# An antibody Fv against an archaeal ubiquitin-like domain

The site on this archaeal ubiquitin-like domain-containing protein poses a mixed chemical problem. Its strands expose nonpolar side chains next to asparagine, aspartate and arginine, and its loops are rich in serine, threonine, proline and glycine. A binder has to cover the hydrophobic parts without stranding the polar groups between them.

Target sequence: MGSEFNITVIVSSSSKEVTLAVTDSNSVNSIMETLVETLHLSQKYVLTDDSNRILSGSLTCSDCGFHEGSKLLLIPDPTGGFYS

Starting Fv: VH: EVQLQESGPSLVKPSQTLSLTCSVTGDSISNGFWSWIRKFPGNKLEYMGYIHSSGSTKYHPSLKSRISITRDTSKNQHYLQLSSVTTEDTATYYCANELGAYWGEGTLVTVSA VL: DIVLTQSPATLSVTPGDSVSLSCRASQSVSTNLHWYQQKSHESPRLLIKYASIRNSGIPSRFSGSGSGTDFTLSINSVETEDFGMYFCQQFIKGRSTFGGGTKLEIK

Backbone model:
Amino acid sequence: MGSEFNITVIVSSSSKEVTLAVTDSNSVNSIMETLVETLHLSQKYVLTDDSNRILSGSLTCSDCGFHEGSKLLLIPDPTGGFYS
Amino acid sequence: EVQLQESGPSLVKPSQTLSLTCSVTGDSISNGFWSWIRKFPGNKLEYMGYIHSSGSTKYHPSLKSRISITRDTSKNQHYLQLSSVTTEDTATYYCANELGAYWGEGTLVTVSA
Amino acid sequence: DIVLTQSPATLSVTPGDSVSLSCRASQSVSTNLHWYQQKSHESPRLLIKYASIRNSGIPSRFSGSGSGTDFTLSINSVETEDFGMYFCQQFIKGRSTFGGGTKLEIK
């Protein structure tokens, strides 16, 4: 089933929450691209799951086990960097 | 659940190389970065450095000439080598994942003649 | 390079007291400040990440606040299991330092 579901991304620098509609086939990279554009991020960020694992950009929502109401944390890349 | 376990000798003689292994289960060391931290007598913690999933490393400046952090992704292990040890290197050594959510149990290494 | 100064060095309290532990950074770390607890003979335990976000499984009596250079860990109604060392850590651009710690001990 390719229906959309909502996930919540918590921004570590502000505690702001962003709700996104995604499907199982959406990649972490596509989610990150949306967040960079929406939040105007100037440094490199990564997504972590509720187990504090940094999620690879090539994984899909299905690969990550995301479902309706899943919560993620958006953190600055601990090693540094900026989007250009 | 991610689990980390340090292994290696508990006693090392001055001028020798301290070699420790961190074995990881429940996550792949090909993602993120993986750290070594030590705790000196007197409760002082020192972040020693990490190895990133790309293979690149970053080290504490005071250790840069003596430290090497490497990995073997097929064994899901990463390693610490600290050369030319002195008694000042006596500490409990920990490995940890990139965000510090999971730490190994720690291993006390004593540097003594 | 970034020095974290924790105060007080020792805090003696009775179970049930509420306490605040301070961590001050020598330069801004934004919200990249994390708090750990370490009890005798145990590994450090992550309590608070990114200044104010409680790690999974951490009791609600622990909370964190601050941004920039001044940070506080609060423990509401200390329990006997809370005694031990508390460390702050910053991690920015691949460099990390720890504070000197605060010992929380029974009065």

HC and LC mark the antibody's heavy and light chains, each numbered sequentially. Every structure and outcome here was computed, and none was measured. Each candidate was made from and compared with the template, the best design at that point.

## 1. HC E98Q

HC E98, in CDR-H3, lay against target I54. With glutamine there, predicted binding was improved, and the candidate became the template. Q98 kept the same contact, so the likely benefit was removing a negative charge beside a hydrophobic residue on an acidic target.

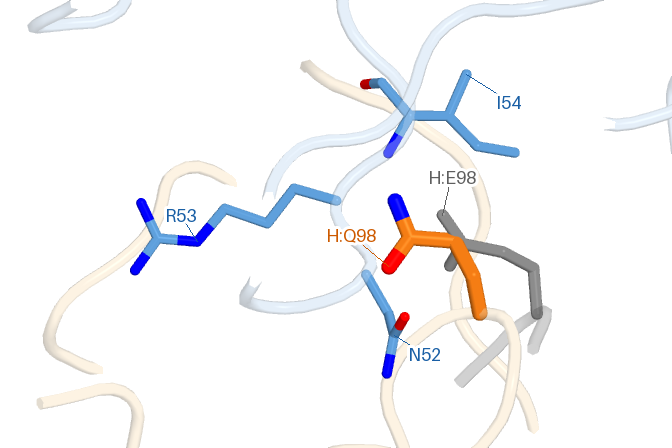
HC E98Q near target N52, R53 and I54, with the old side chain gray, the new one orange and target residues blue. Only one of the repeated predictions is pictured each time, with dashes for its possible hydrogen bonds; the discussion ignores those that don't recur across predictions.

## 2. LC N55D

LC N55, in CDR-L2, formed a hydrogen bond with target N52. Aspartate left predicted binding essentially unchanged and was not kept. The bond persisted, which suggests that a side-chain oxygen from either residue could serve as the acceptor.

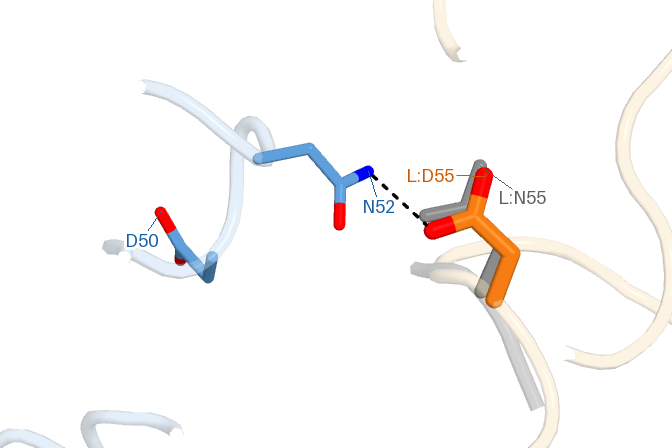
LC N55D with target D50 and N52.

## 3. LC Y50R

The ring of LC Y50, in CDR-L2, covered target S12, L73 and I75. The arginine candidate came out far behind in the prediction. R50 hydrogen-bonded to target S12 and touched I75 and P76, but neither it nor LC K49 reached target L73. A flexible, charged chain was probably a poor cover for this nonpolar patch, even with a new hydrogen bond.

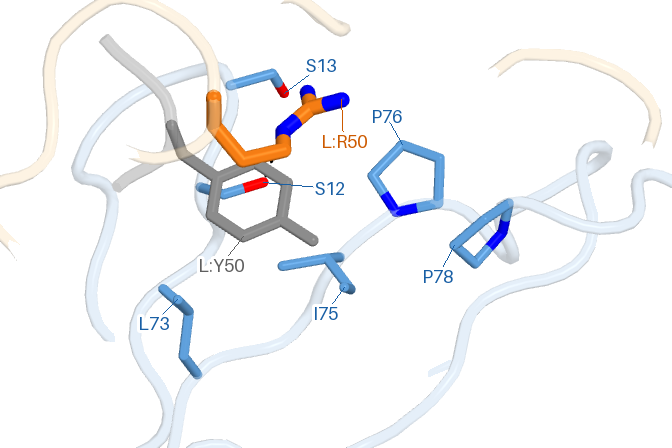
LC Y50R with target S12, S13, L73, I75, P76 and P78.

## 4. LC K93N

LC K93, in CDR-L3, made a backbone-to-backbone hydrogen bond with target P78 and rested against G80. The change to asparagine made no real difference to predicted binding, and the template stood. N93 gave up the contact with target G80 but kept the bond, which needs no particular side chain.

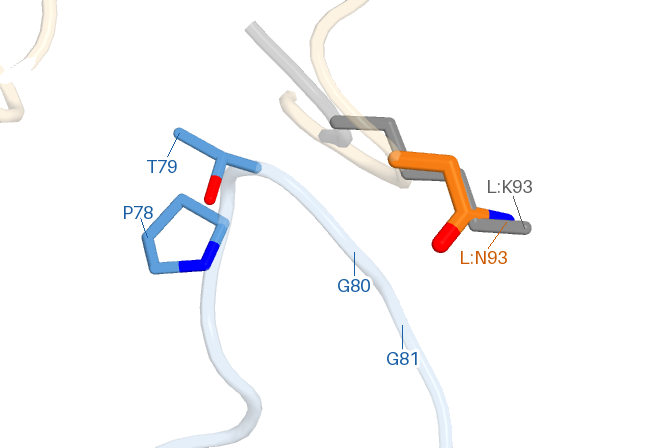
LC K93N with target P78, T79, G80 and G81.

## 5. LC I92V

LC I92, also in CDR-L3, only grazed target P78. Valine came out level in the prediction and was not adopted. Its contact was just as faint, so the deleted carbon had probably contributed little.

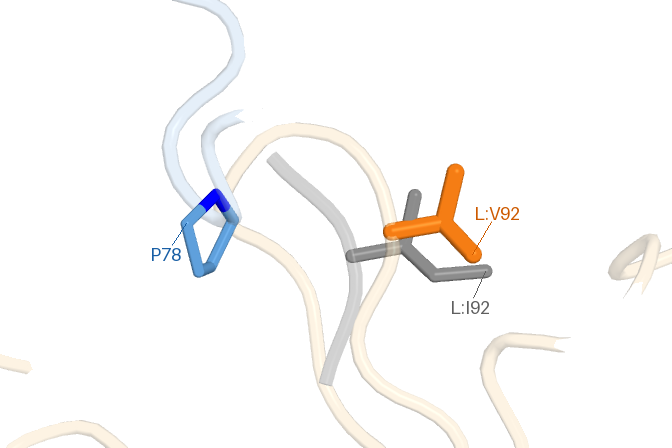
LC I92V beside target P78.

## 6. LC F91V

LC F91 set its CDR-L3 ring against target P78. Predicted binding was reduced with valine, which made no consistent contact with the target. The Fv settled differently: HC Y102 gained a hydrogen bond to the backbone of target S51, while HC Y50 left target T79 and LC K93 lost its bond to target P78. Aromatic rings pair well with proline, and this one seems to have helped hold the target loop in place.

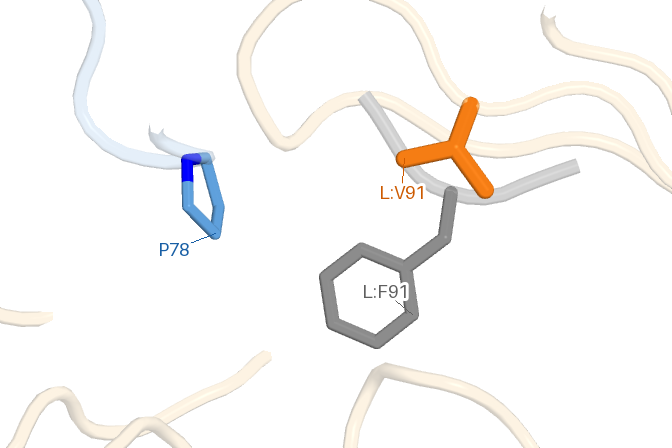
LC F91V beside target P78.

## 7. HC H52F

HC H52, in CDR-H2, was in marginal contact with target T79. Phenylalanine put the candidate behind in the prediction. F52 sat more closely against target T79, but LC F91 lost target P78. The larger ring may have nudged the loop away from a more valuable contact.

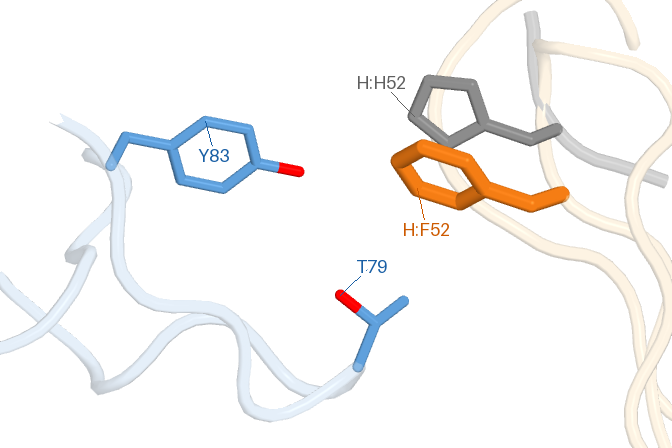
HC H52F with target T79 and Y83.

## 8. HC G32S

HC G32, in CDR-H1, just brushed target I54. Predicted binding was about the same with serine, so glycine stayed. S32 remained peripheral, and a new hydrogen bond from HC S56 to the backbone of target S84 brought no evident benefit.

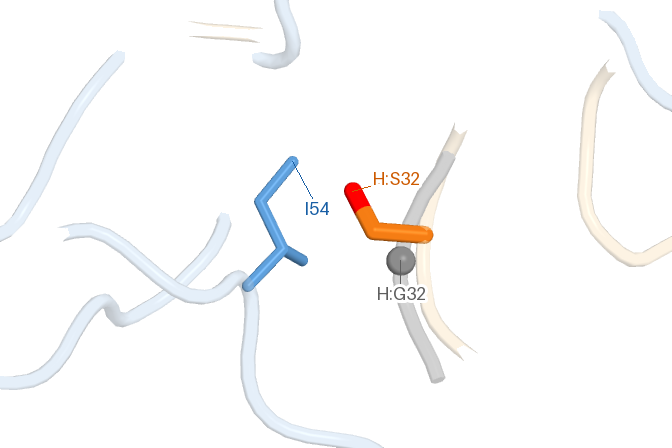
HC G32S beside target I54.

## 9. LC G94F

LC G94, in CDR-L3, hydrogen-bonded through its backbone to the backbone of target P78. Installing phenylalanine reduced predicted binding. F94 hardly reached target P78, the backbone bonds from LC 93 and 94 disappeared, and LC F91 and HC Y50 lost their hold on the target loop. New contacts from HC H52 and LC T31 did not compensate. Glycine probably allowed a close approach or backbone shape that a bulky residue could not.

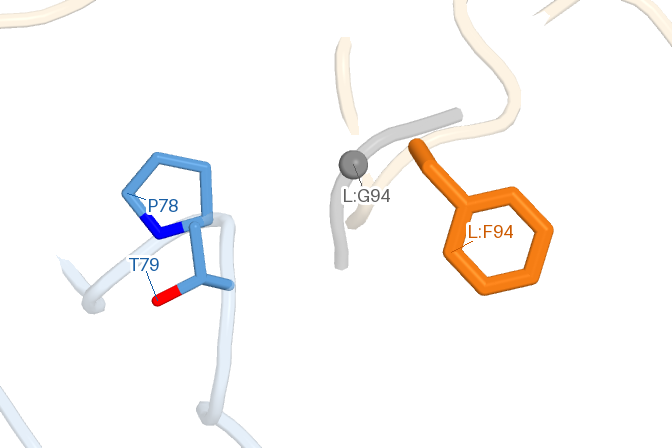
LC G94F with target P78 and T79.

## 10. HC F33L + LC I92Q

HC F33, in CDR-H1, spanned target I54, P78 and T79, while LC I92 lay at the fringe of target P78. Together the mutations improved predicted binding, and both entered the template. HC L33 touched only target P78, LC Q92 stayed marginal, and LC K93 lost target G80. These sparser contacts did not explain the gain, and neither mutation can be credited alone.

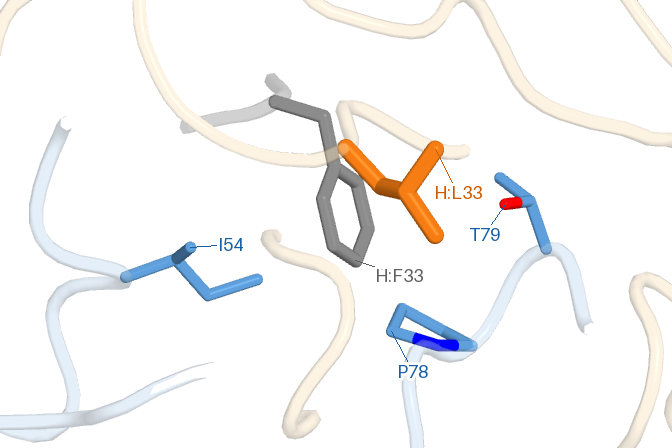
HC F33L with target I54, P78 and T79.

## 11. HC L33Y

HC L33 rested on target P78. The tyrosine candidate fell behind in the prediction. Yet Y33 reached target I54, P78 and T79 and hydrogen-bonded to D77 and T79, while HC L99 gained target I75. The added bulk or the cost of burying a hydroxyl may have outweighed these contacts, though the structure did not settle the question.

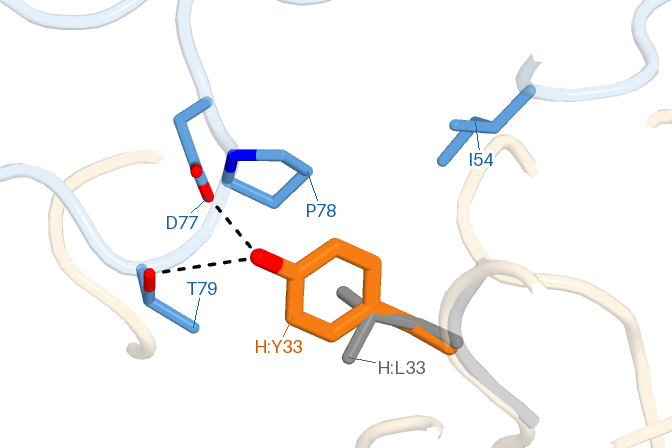
HC L33Y with target I54, D77, P78 and T79.

## 12. HC N97T

HC N97, in CDR-H3, skimmed target N52. Threonine left predicted binding unchanged and was not carried forward. T97 made no lasting target contact, and HC D27 parted from target R53, suggesting that neither contact mattered much.

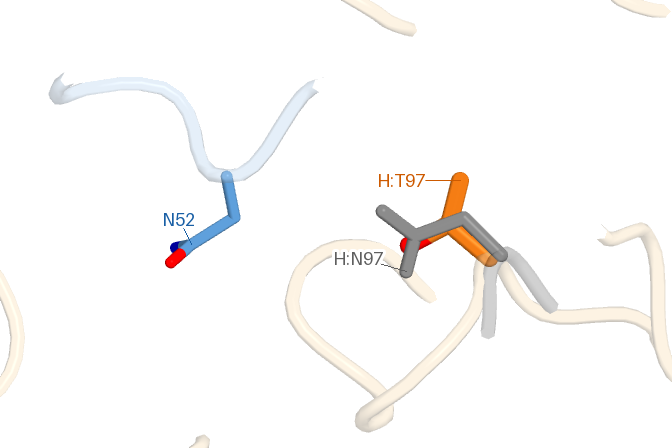
HC N97T beside target N52.

## 13. LC K93N

In the current template, LC K93 retained its backbone bond to target P78 but no longer touched G80. This time asparagine came out ahead in the prediction and joined the template. N93 kept the same bond, so contacts offered no clear explanation. Possibly the lysine had become cheaper to give up once it had left target G80. The contrast with candidate 4 shows how a mutation's effect can depend on its background.

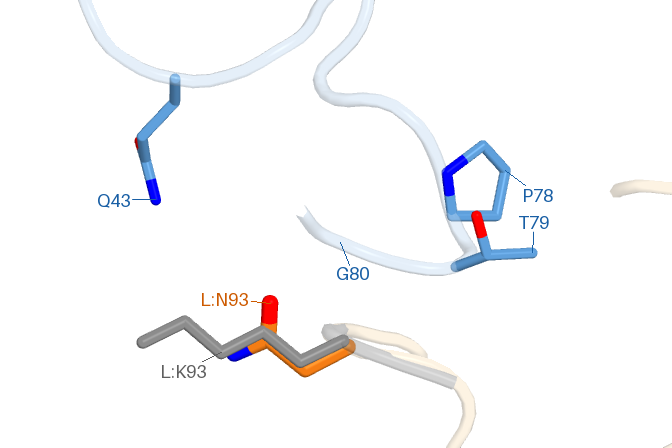
LC K93N with target Q43, P78, T79 and G80.

## 14. LC G94Q

LC G94 still made its backbone hydrogen bond to target P78. Predicted binding was sharply reduced by glutamine. Q94 bonded to the backbone of target T79, but the bonds from LC 93 and 94 to target P78 were gone, and LC I53 lost target L73. Since aromatic and polar replacements broke the same bonds, the position probably needed glycine's small size or flexibility.

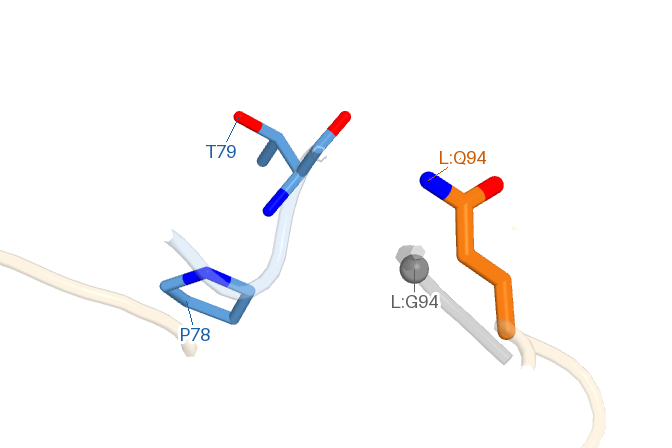
LC G94Q with target P78 and T79.

## 15. HC Q98E

HC Q98 by now touched target I54 only lightly. Restoring glutamate reduced predicted binding, and glutamine stayed. E98 actually made fuller contact with target I54, which supports the inference from candidate 1 that charge mattered more here than packing.

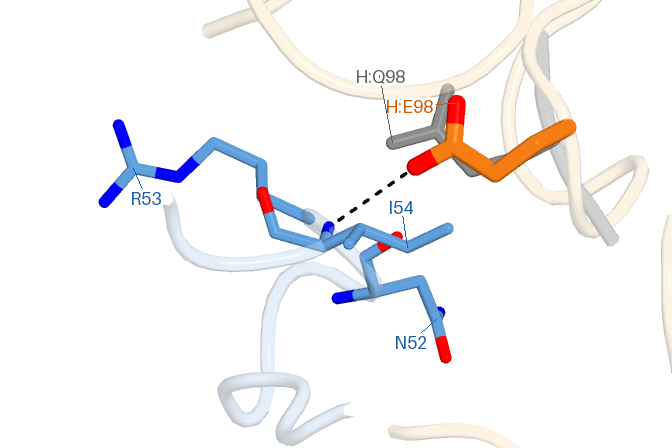
HC Q98E with target N52, R53 and I54.

## 16. LC I53F

LC I53, in CDR-L2, leaned on target L73. With phenylalanine the design moved ahead in the prediction and became the template. F53 kept target L73 and extended across I10, S12 and S15, although LC Y50 ceded its contact with target L73. The broad ring probably covered more of the exposed strand surface than isoleucine could.

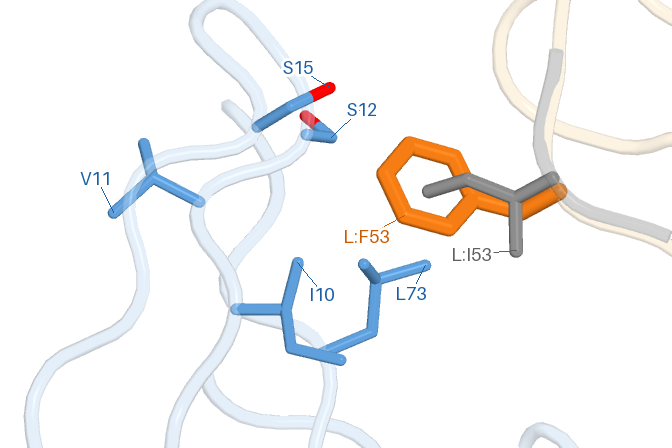
LC I53F with target I10, V11, S12, S15 and L73.

## 17. HC L33N + HC Y50I

HC L33 lay against target P78 and T79, and HC Y50, in CDR-H2, against target T79. The pair of mutations greatly reduced predicted binding and was discarded. N33 only grazed target I54, and I50 had no stable target contact. HC H52 gained target T79 and HC L99 gained target I75, but losing nonpolar support for the loop probably counted for more. The blame could not be divided between the mutations.

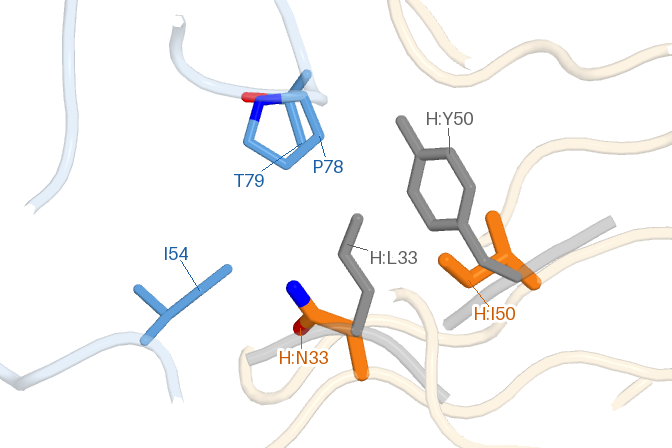
HC L33N + HC Y50I with target I54, P78 and T79.

## The resulting design

Candidate 16 was the best overall, carrying HC F33L + HC E98Q + LC I53F + LC I92Q + LC K93N. It came out far ahead of the starting Fv in the prediction, with a confidently modelled interface.

Final Fv: VH: EVQLQESGPSLVKPSQTLSLTCSVTGDSISNGLWSWIRKFPGNKLEYMGYIHSSGSTKYHPSLKSRISITRDTSKNQHYLQLSSVTTEDTATYYCANQLGAYWGEGTLVTVSA VL: DIVLTQSPATLSVTPGDSVSLSCRASQSVSTNLHWYQQKSHESPRLLIKYASFRNSGIPSRFSGSGSGTDFTLSINSVETEDFGMYFCQQFQNGRSTFGGGTKLEIK

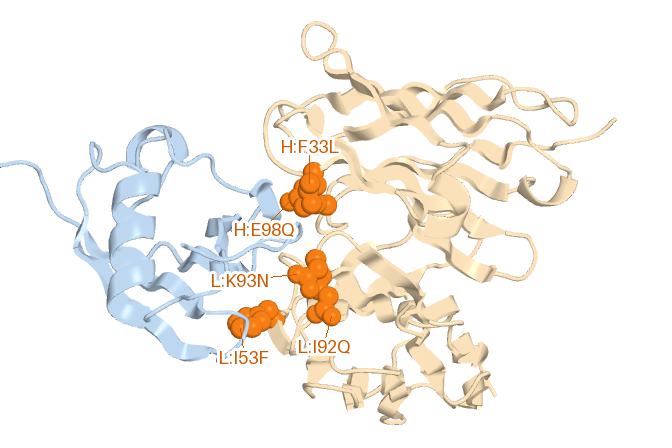
The final complex, with the target pale blue, the Fv pale orange and side chains that differ from the start as orange spheres.

## What the target wants from a binder

The predictions favor a close grip on the loop at target P78 and T79. That means an aromatic ring at LC 91 and glycine at LC 94, preserving the backbone hydrogen bonds from LC 93 and 94. HC L33 and HC Y50 supported the loop from the other chain. Asparagine at LC 93 was preferred only in the background of HC F33L + LC I92Q.

On the strand surface around target I10, L73 and I75, the predictions favor aromatic cover from LC Y50 and LC F53. Beside target I54, they prefer neutral glutamine to glutamate at HC 98. Target N52 was held by hydrogen bonds from LC K49 and LC N55, with aspartate tolerated at LC 55, and by packing from HC L99 and HC A101.

The changes to avoid, by the same predictions, are arginine at LC 50, valine at LC 91, large side chains at LC 94, tyrosine at HC 33, phenylalanine at HC 52, and HC L33N + HC Y50I. New contacts alone were a poor guide, especially when they came at the expense of the hold on target P78.